The target is a FAS1-like dehydratase domain-containing protein from Chloroflexota, or possibly one domain of it.

Its sequence is: MEHMPLQDLDSGHEFPPESLVISESEAAAYAAAVGDRSAQPSERVPSMAVIAAGLSRFIKQLGLADGTVEVVHASQEASFNRPITPGDILQIRATLKSNAERRGSRFATVEMLFVDDAGEAVAEASSLIVVNAS

We start from this 67-residue minibinder: SPVRVEPGDTIRITLLAPNEIRVELGGRTYRVIQKNGAAPVAYREDGTVEEDPAILRAAFLLPTEPL

Predicted complex (target, then binder):
Amino acid sequence: MEHMPLQDLDSGHEFPPESLVISESEAAAYAAAVGDRSAQPSERVPSMAVIAAGLSRFIKQLGLADGTVEVVHASQEASFNRPITPGDILQIRATLKSNAERRGSRFATVEMLFVDDAGEAVAEASSLIVVNAS
Amino acid sequence: SPVRVEPGDTIRITLLAPNEIRVELGGRTYRVIQKNGAAPVAYREDGTVEEDPAILRAAFLLPTEPL
């Protein structure tokens, strides 16, 4: 219901904060999907599973999750302060850092800050998404 | 020992082509290339094969497919 299409947002838009909890089964599913057989999802959430889960929330809010347009995850940067255990409660604070249309494609950067329930930053990420005209 | 992204580490992954990803981790740069139907292979900057599975594992920690 709270979908805000990417084309309607200005650069600098701050998303409403989101809560994120990754279960052991979700961590295991991520490890399987990326082929990481060494993962120990009962003890640790794979670091990039956290980023993927957060980005998925904002891709959905941007109206990009229904398959009607071509979306390319063109680059990803991430920094991690400490590991995450399944069941940890995180808050995601995200900003649409930039949103520009060039030659029929839209280039958007989503920045995310992941904060634990003690108020400490756990991870930071920057995702470049390219949306091609359909 | 298993390779994990350590505290203070930054990983940067760039899609260079549908079958090619650049991975920057630990001050080093790798090209991970997956030929059709084959397992991905990581290459060091000098073109030699990086056989440490940790680099392939880092490349696979990013979704290369839509979530």

The site combines a target strand, Val71 to Phe80, with neighbouring helices bearing Tyr30, Val34 and Met48, and loops bearing Asp36 and Arg44. The binder's first strand pairs with the target strand, while its helix lies against the helical patch. Every structure and every effect on binding described here is computed, and none is measured.

Each round makes one or more replacements in the template, the best design so far. Replaced residues always belong to the binder, and the partners they touch belong to the target.

What happens with V5A+L61W+L62A? Val5, in the opening loop, rests on Phe80 and hydrogen-bonds through its backbone to Arg44, while in the helix Leu61 touches Met48 and Leu62 has no steady partner. Predicted binding is essentially unchanged. Ala5 keeps only Phe80, Trp61 adds Gln76, and Ala62 remains free. The binder shifts and Asp9 loses its backbone bond to Phe80, so gains and losses may cancel.

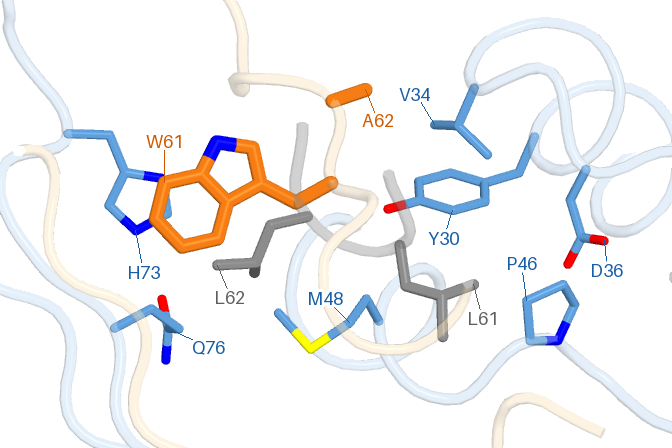
L61W+L62A near Tyr30, Met48 and Gln76, with old side chains gray, new ones orange and target residues blue. In every panel, a dashed line is a polar contact in that particular model; the text counts only contacts that most of the models share.

How about D9Y, at the loop aspartate whose backbone bonds to that of Phe80? The design ties with the template in silico. Tyr9 keeps that bond, leans on Phe80 and hydrogen-bonds to Ser47, but Val5 loses its hold on Arg44 and Phe80. The loop seems to trade one grip for another.

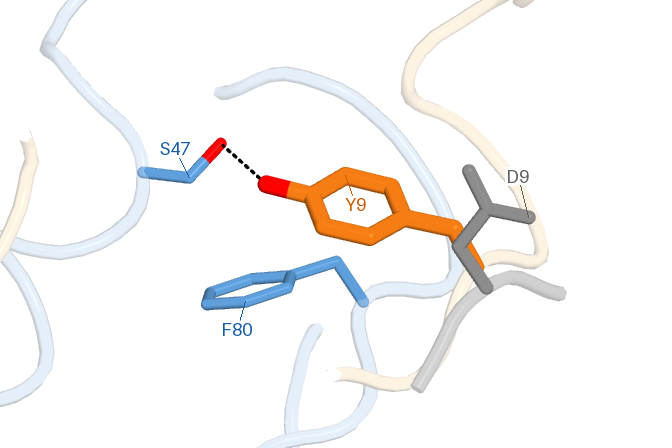
D9Y beside Ser47 and Phe80.

What does L62Y do at a helix position with no steady partner? Binding is expected to stay much the same. Tyr62 reaches His73 and Gln76, yet these added contacts bring no evident benefit.

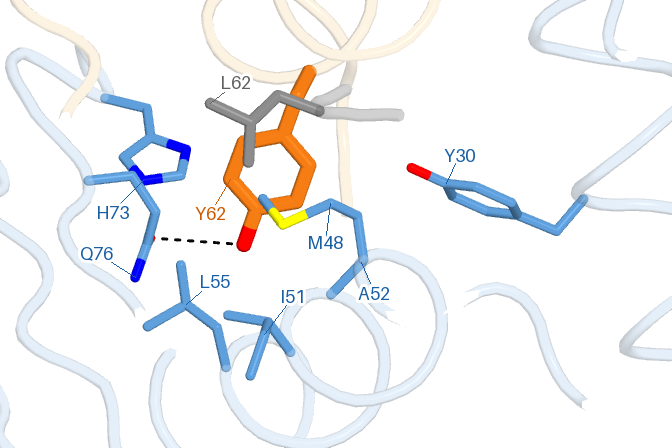
L62Y with Met48, His73 and Gln76.

Does T10V matter, given that Thr10, just before the strand, lies against Glu77? The computed result hardly moves. Val10 merely grazes Ala78 and Ser79, the binder shifts, and Ile11 loses its packing on Ala78. The threonine hydroxyl appears dispensable.

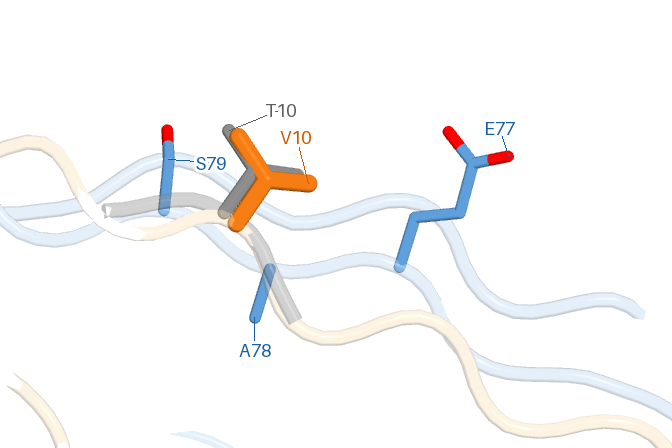
T10V beside Glu77, Ala78 and Ser79.

What if Asp9, with its backbone bond to Phe80, undergoes D9P? This replacement is predicted to diminish binding. The complex can no longer be modelled with confidence, so there are no new contacts to read. Proline lacks an amide hydrogen and restricts the backbone, which could disrupt the pairing that tyrosine preserves.

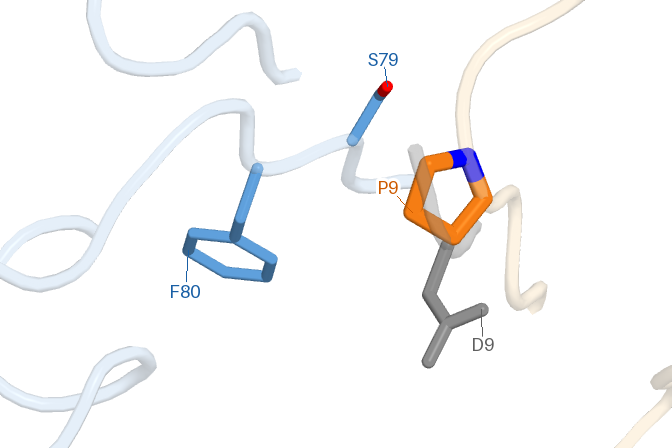
D9P near Ser79 and Phe80.

How does F60W fare, where the helix's Phe60 sits on Val34? It outperforms the template in silico and is carried forward. Trp60 keeps Val34 and adds Tyr30, although Thr10 leaves Glu77. The larger ring probably covers more of this hydrophobic patch.

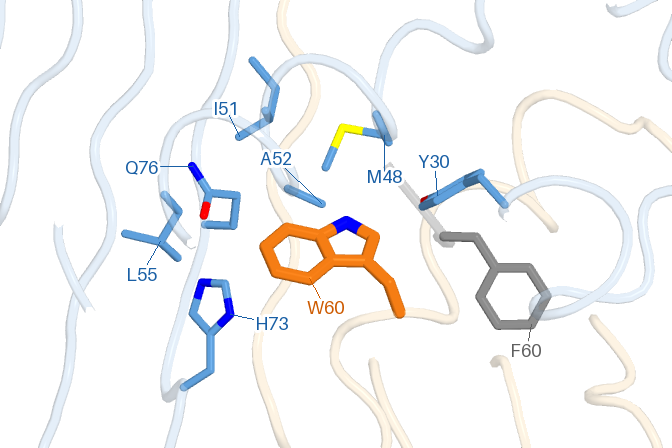
F60W with Tyr30, Met48 and His73, the old binder overlaid on the new pose.

What comes of E6A+P63L+L67F? Glu6 only brushes Phe80, and neither Pro63 in the helix nor Leu67 at the tail has a steady partner. The result is expected to be a stronger binder, and all three replacements enter the template. The binder repositions and Phe67 settles on Ser56 and Ile59, while Ala6 and Leu63 gain no contacts. An aromatic anchor may help, as may a helix relieved of proline, but this round cannot separate them.

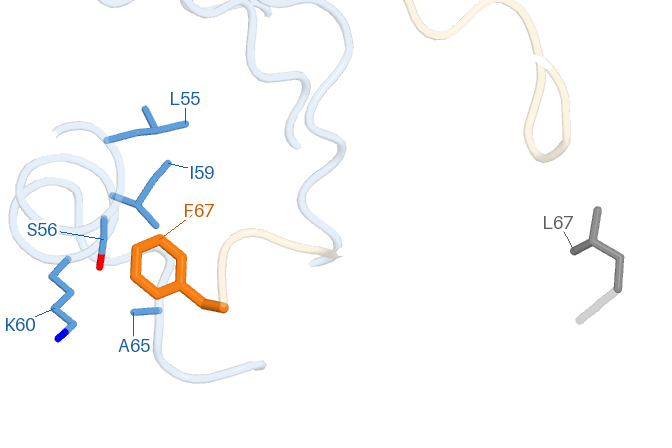
L67F near Leu55, Ser56 and Ile59, the old binder overlaid on the new pose.

Is anything altered by P66S, at a tail proline that makes no lasting contact? Predicted binding holds level. Ser66 finds no partner either, suggesting that the interface asks little of this position.

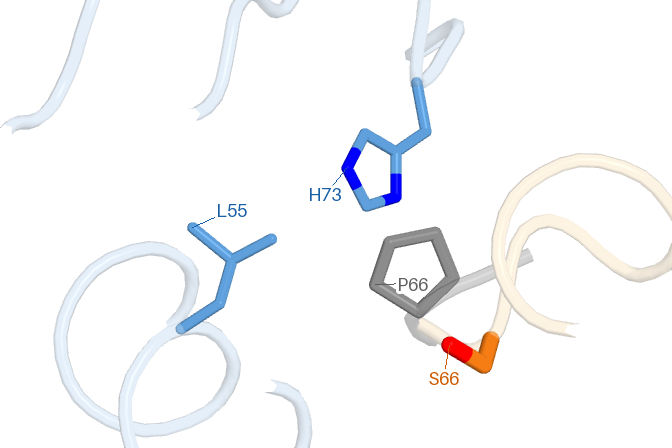
P66S near Leu55 and His73.

And L61R, now that Leu61 rests on Ala52 and His73? It is predicted to boost binding greatly, and the design becomes the template. The pose changes, placing Arg61 and Ala58 on Tyr30 and Ala54 on Asp36. Arg57 exchanges a salt bridge with Asp36 for a hydrogen bond to the Val34 backbone, and Trp60 leaves Tyr30. Arginine can lay its long stem against a ring while keeping its charge in water, which may favor this new seating of the helix.

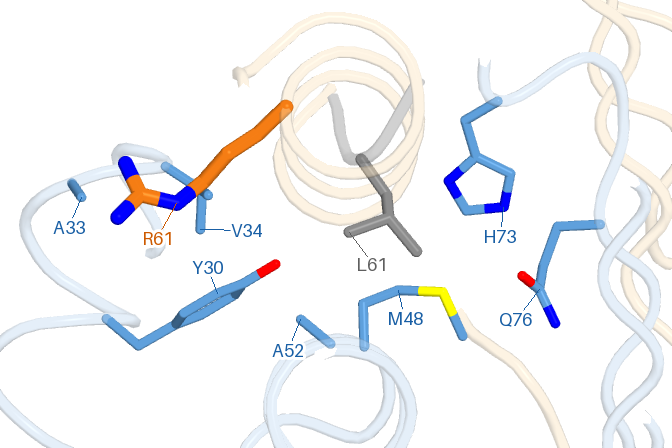
L61R with Tyr30, Val34, Ala52 and His73.

Where does T10H+I13T+A58M lead? Thr10 skims Glu77 to Ser79, the strand's Ile13 both packs and backbone-bonds with Gln76, and the helix's Ala58 touches Tyr30 and Met48. The combination underperforms in silico and is dropped. His10 makes only glancing contact, Thr13 keeps the bond but loses the packing, and Met58 adds Val34 and Pro46. Lost strand packing or crowding under the helix could be responsible, though no single replacement can be blamed.

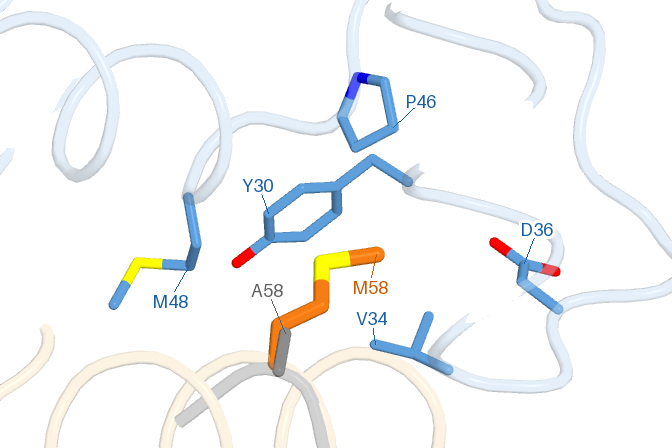
A58M among Tyr30, Val34, Pro46 and Met48.

What does D9Y do in this template, where Asp9 only grazes Ala78 to Phe80? Again, no real change in binding is predicted. Tyr9 packs and backbone-bonds with Phe80 and hydrogen-bonds to Ser47, while Thr10 bonds to Ser79. These contacts do not explain the flat result.

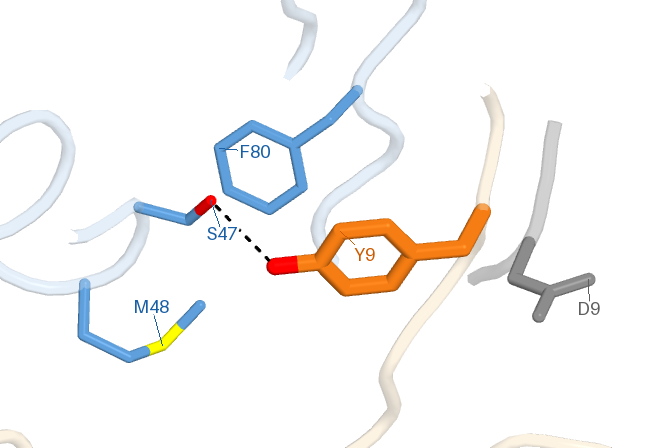
D9Y with Ser47, Met48 and Phe80.

What about W60F, with Trp60 now lacking any steady partner? The two designs perform alike in silico, so tryptophan stays. Phe60 is also unengaged, while Ala58 and Arg61 gain Val34 and Arg57 loses its bond there. Tryptophan's earlier advantage apparently belonged to the earlier pose.

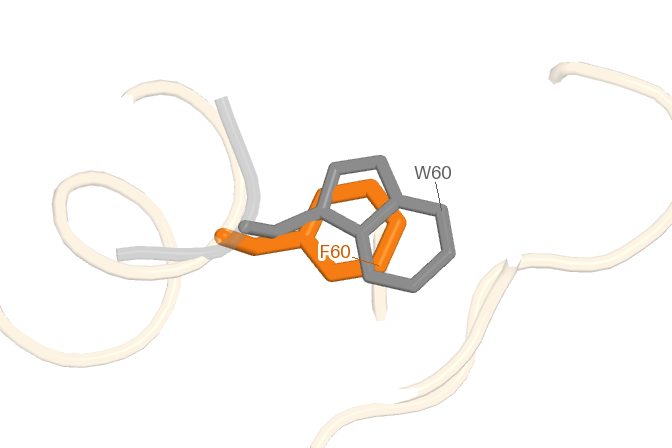
W60F, with no target residue close enough to draw.

Does the strand respond to T14V, where Thr14 lightly touches Ala74 and Ser75? Expected binding is about the same. Val14 touches them just as lightly, and these similarly shaped side chains probably suit a strand equally well.

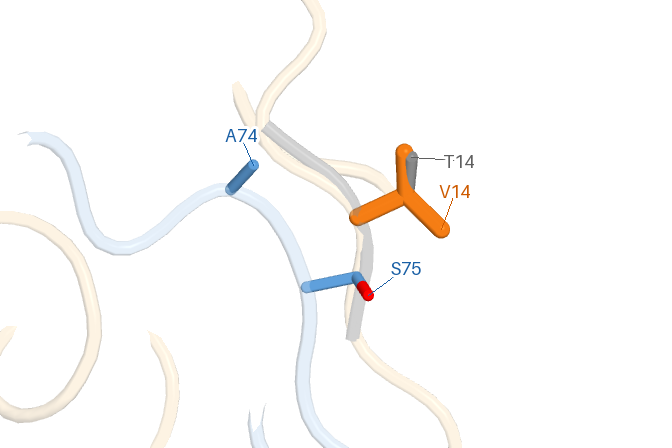
T14V beside Ala74 and Ser75.

How does D9M compare, replacing the aspartate that skims Ala78 to Phe80? It too leaves predicted binding where it was. Met9 skims the same residues, while Ile55 and Leu62 gain Met48. Position 9 seems to tolerate varied side chains, proline aside.

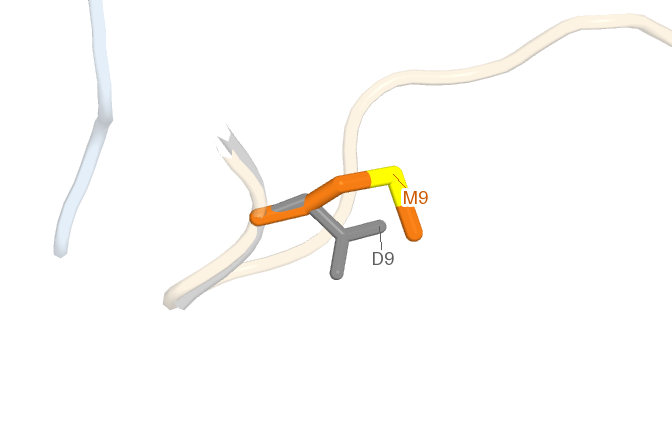
D9M, with no target residue close enough to draw.

What follows from L63P, now that Leu63 in the helix rests on His73? This is expected to be a much weaker binder, and leucine stays. The binder moves, putting Pro63 on Tyr30, Ala33 and Val34, Pro66 on Ala29, and Phe67 on Ile22 and Glu26. Ala54, Arg57 and Ala58 lose their holds on Asp36, Val34 and Tyr30. Proline probably distorts the helix end and redirects the tail, which suggests P63L matters in the earlier triple replacement too.

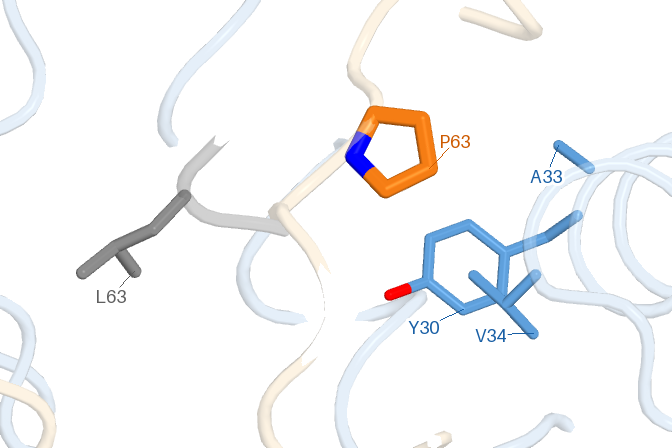
L63P with Tyr30, Ala33 and Val34, the old binder overlaid on the new pose.

What is the effect of I55D, at a helix isoleucine that just brushes Ser47 and Met48? The replacement is predicted to boost binding and is kept. Asp55 lies near the like-charged Asp36, so its own contacts do not explain the gain. Elsewhere, Arg4 forms a salt bridge with Asp36, Pro7 meets Arg82 and Arg61 adds Val34, while Ala54, Arg57 and Ala58 give up some contacts. The benefit may come indirectly from this rearrangement.

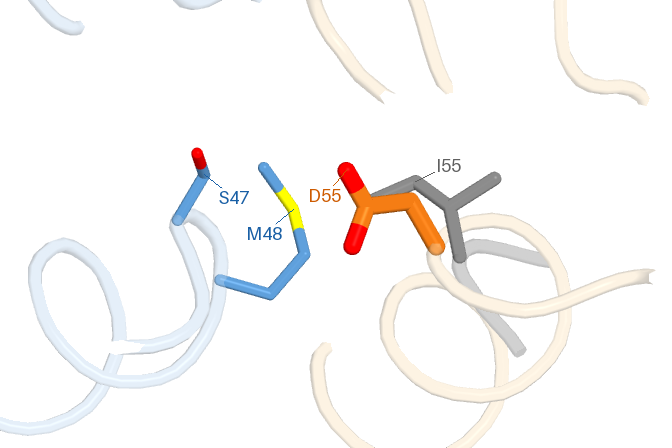
I55D near Ser47 and Met48.

The best design overall carries E6A+I55D+F60W+L61R+P63L+L67F. It has a confidently modelled interface and far outperforms the starting design in silico.

Its sequence is: SPVRVAPGDTIRITLLAPNEIRVELGGRTYRVIQKNGAAPVAYREDGTVEEDPADLRAAWRLLTEPF

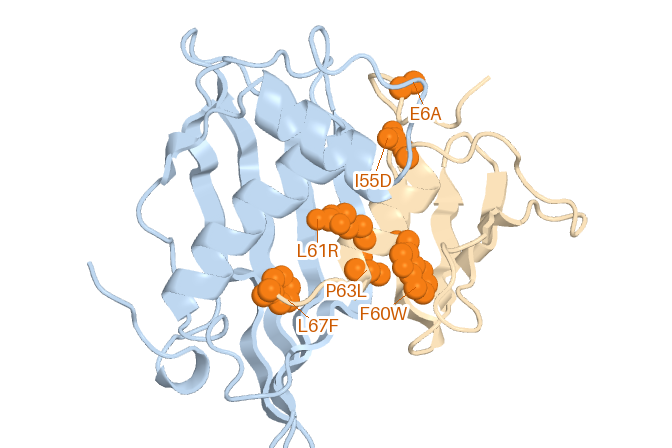
The final complex, with the target pale blue, the binder pale orange and the side chains that differ from the start as orange spheres.

So what does this target want? The predictions favor a backbone that pairs with its strand: binder Gly8, Ile11, Ile13 and Leu15 bond to target Phe80, Ala78, Gln76 and Ala74, with the three hydrophobic side chains adding packing. Positive charges at binder positions 4 and 12 complement target Asp36 and Glu77.

Along the helix, they favor arginine at 61 over target Tyr30, Ala33 and Val34, and aspartate over isoleucine at 55, for unclear reasons. Hydrophobic side chains complete the modelled interface: binder Leu62 meets target Ile51 and Ala52, Leu63 meets His73, and Phe67 lies among Leu55, Ile59, Val71 and Ile129.

The predictions argue against proline at binder positions 9 and 63, and less specifically against combining histidine at 10, threonine at 13 and methionine at 58. Positions 14 and 66, and 60 in the later pose, tolerate the replacements tried, and extra contacts at 9 or 62 do not by themselves improve predicted binding.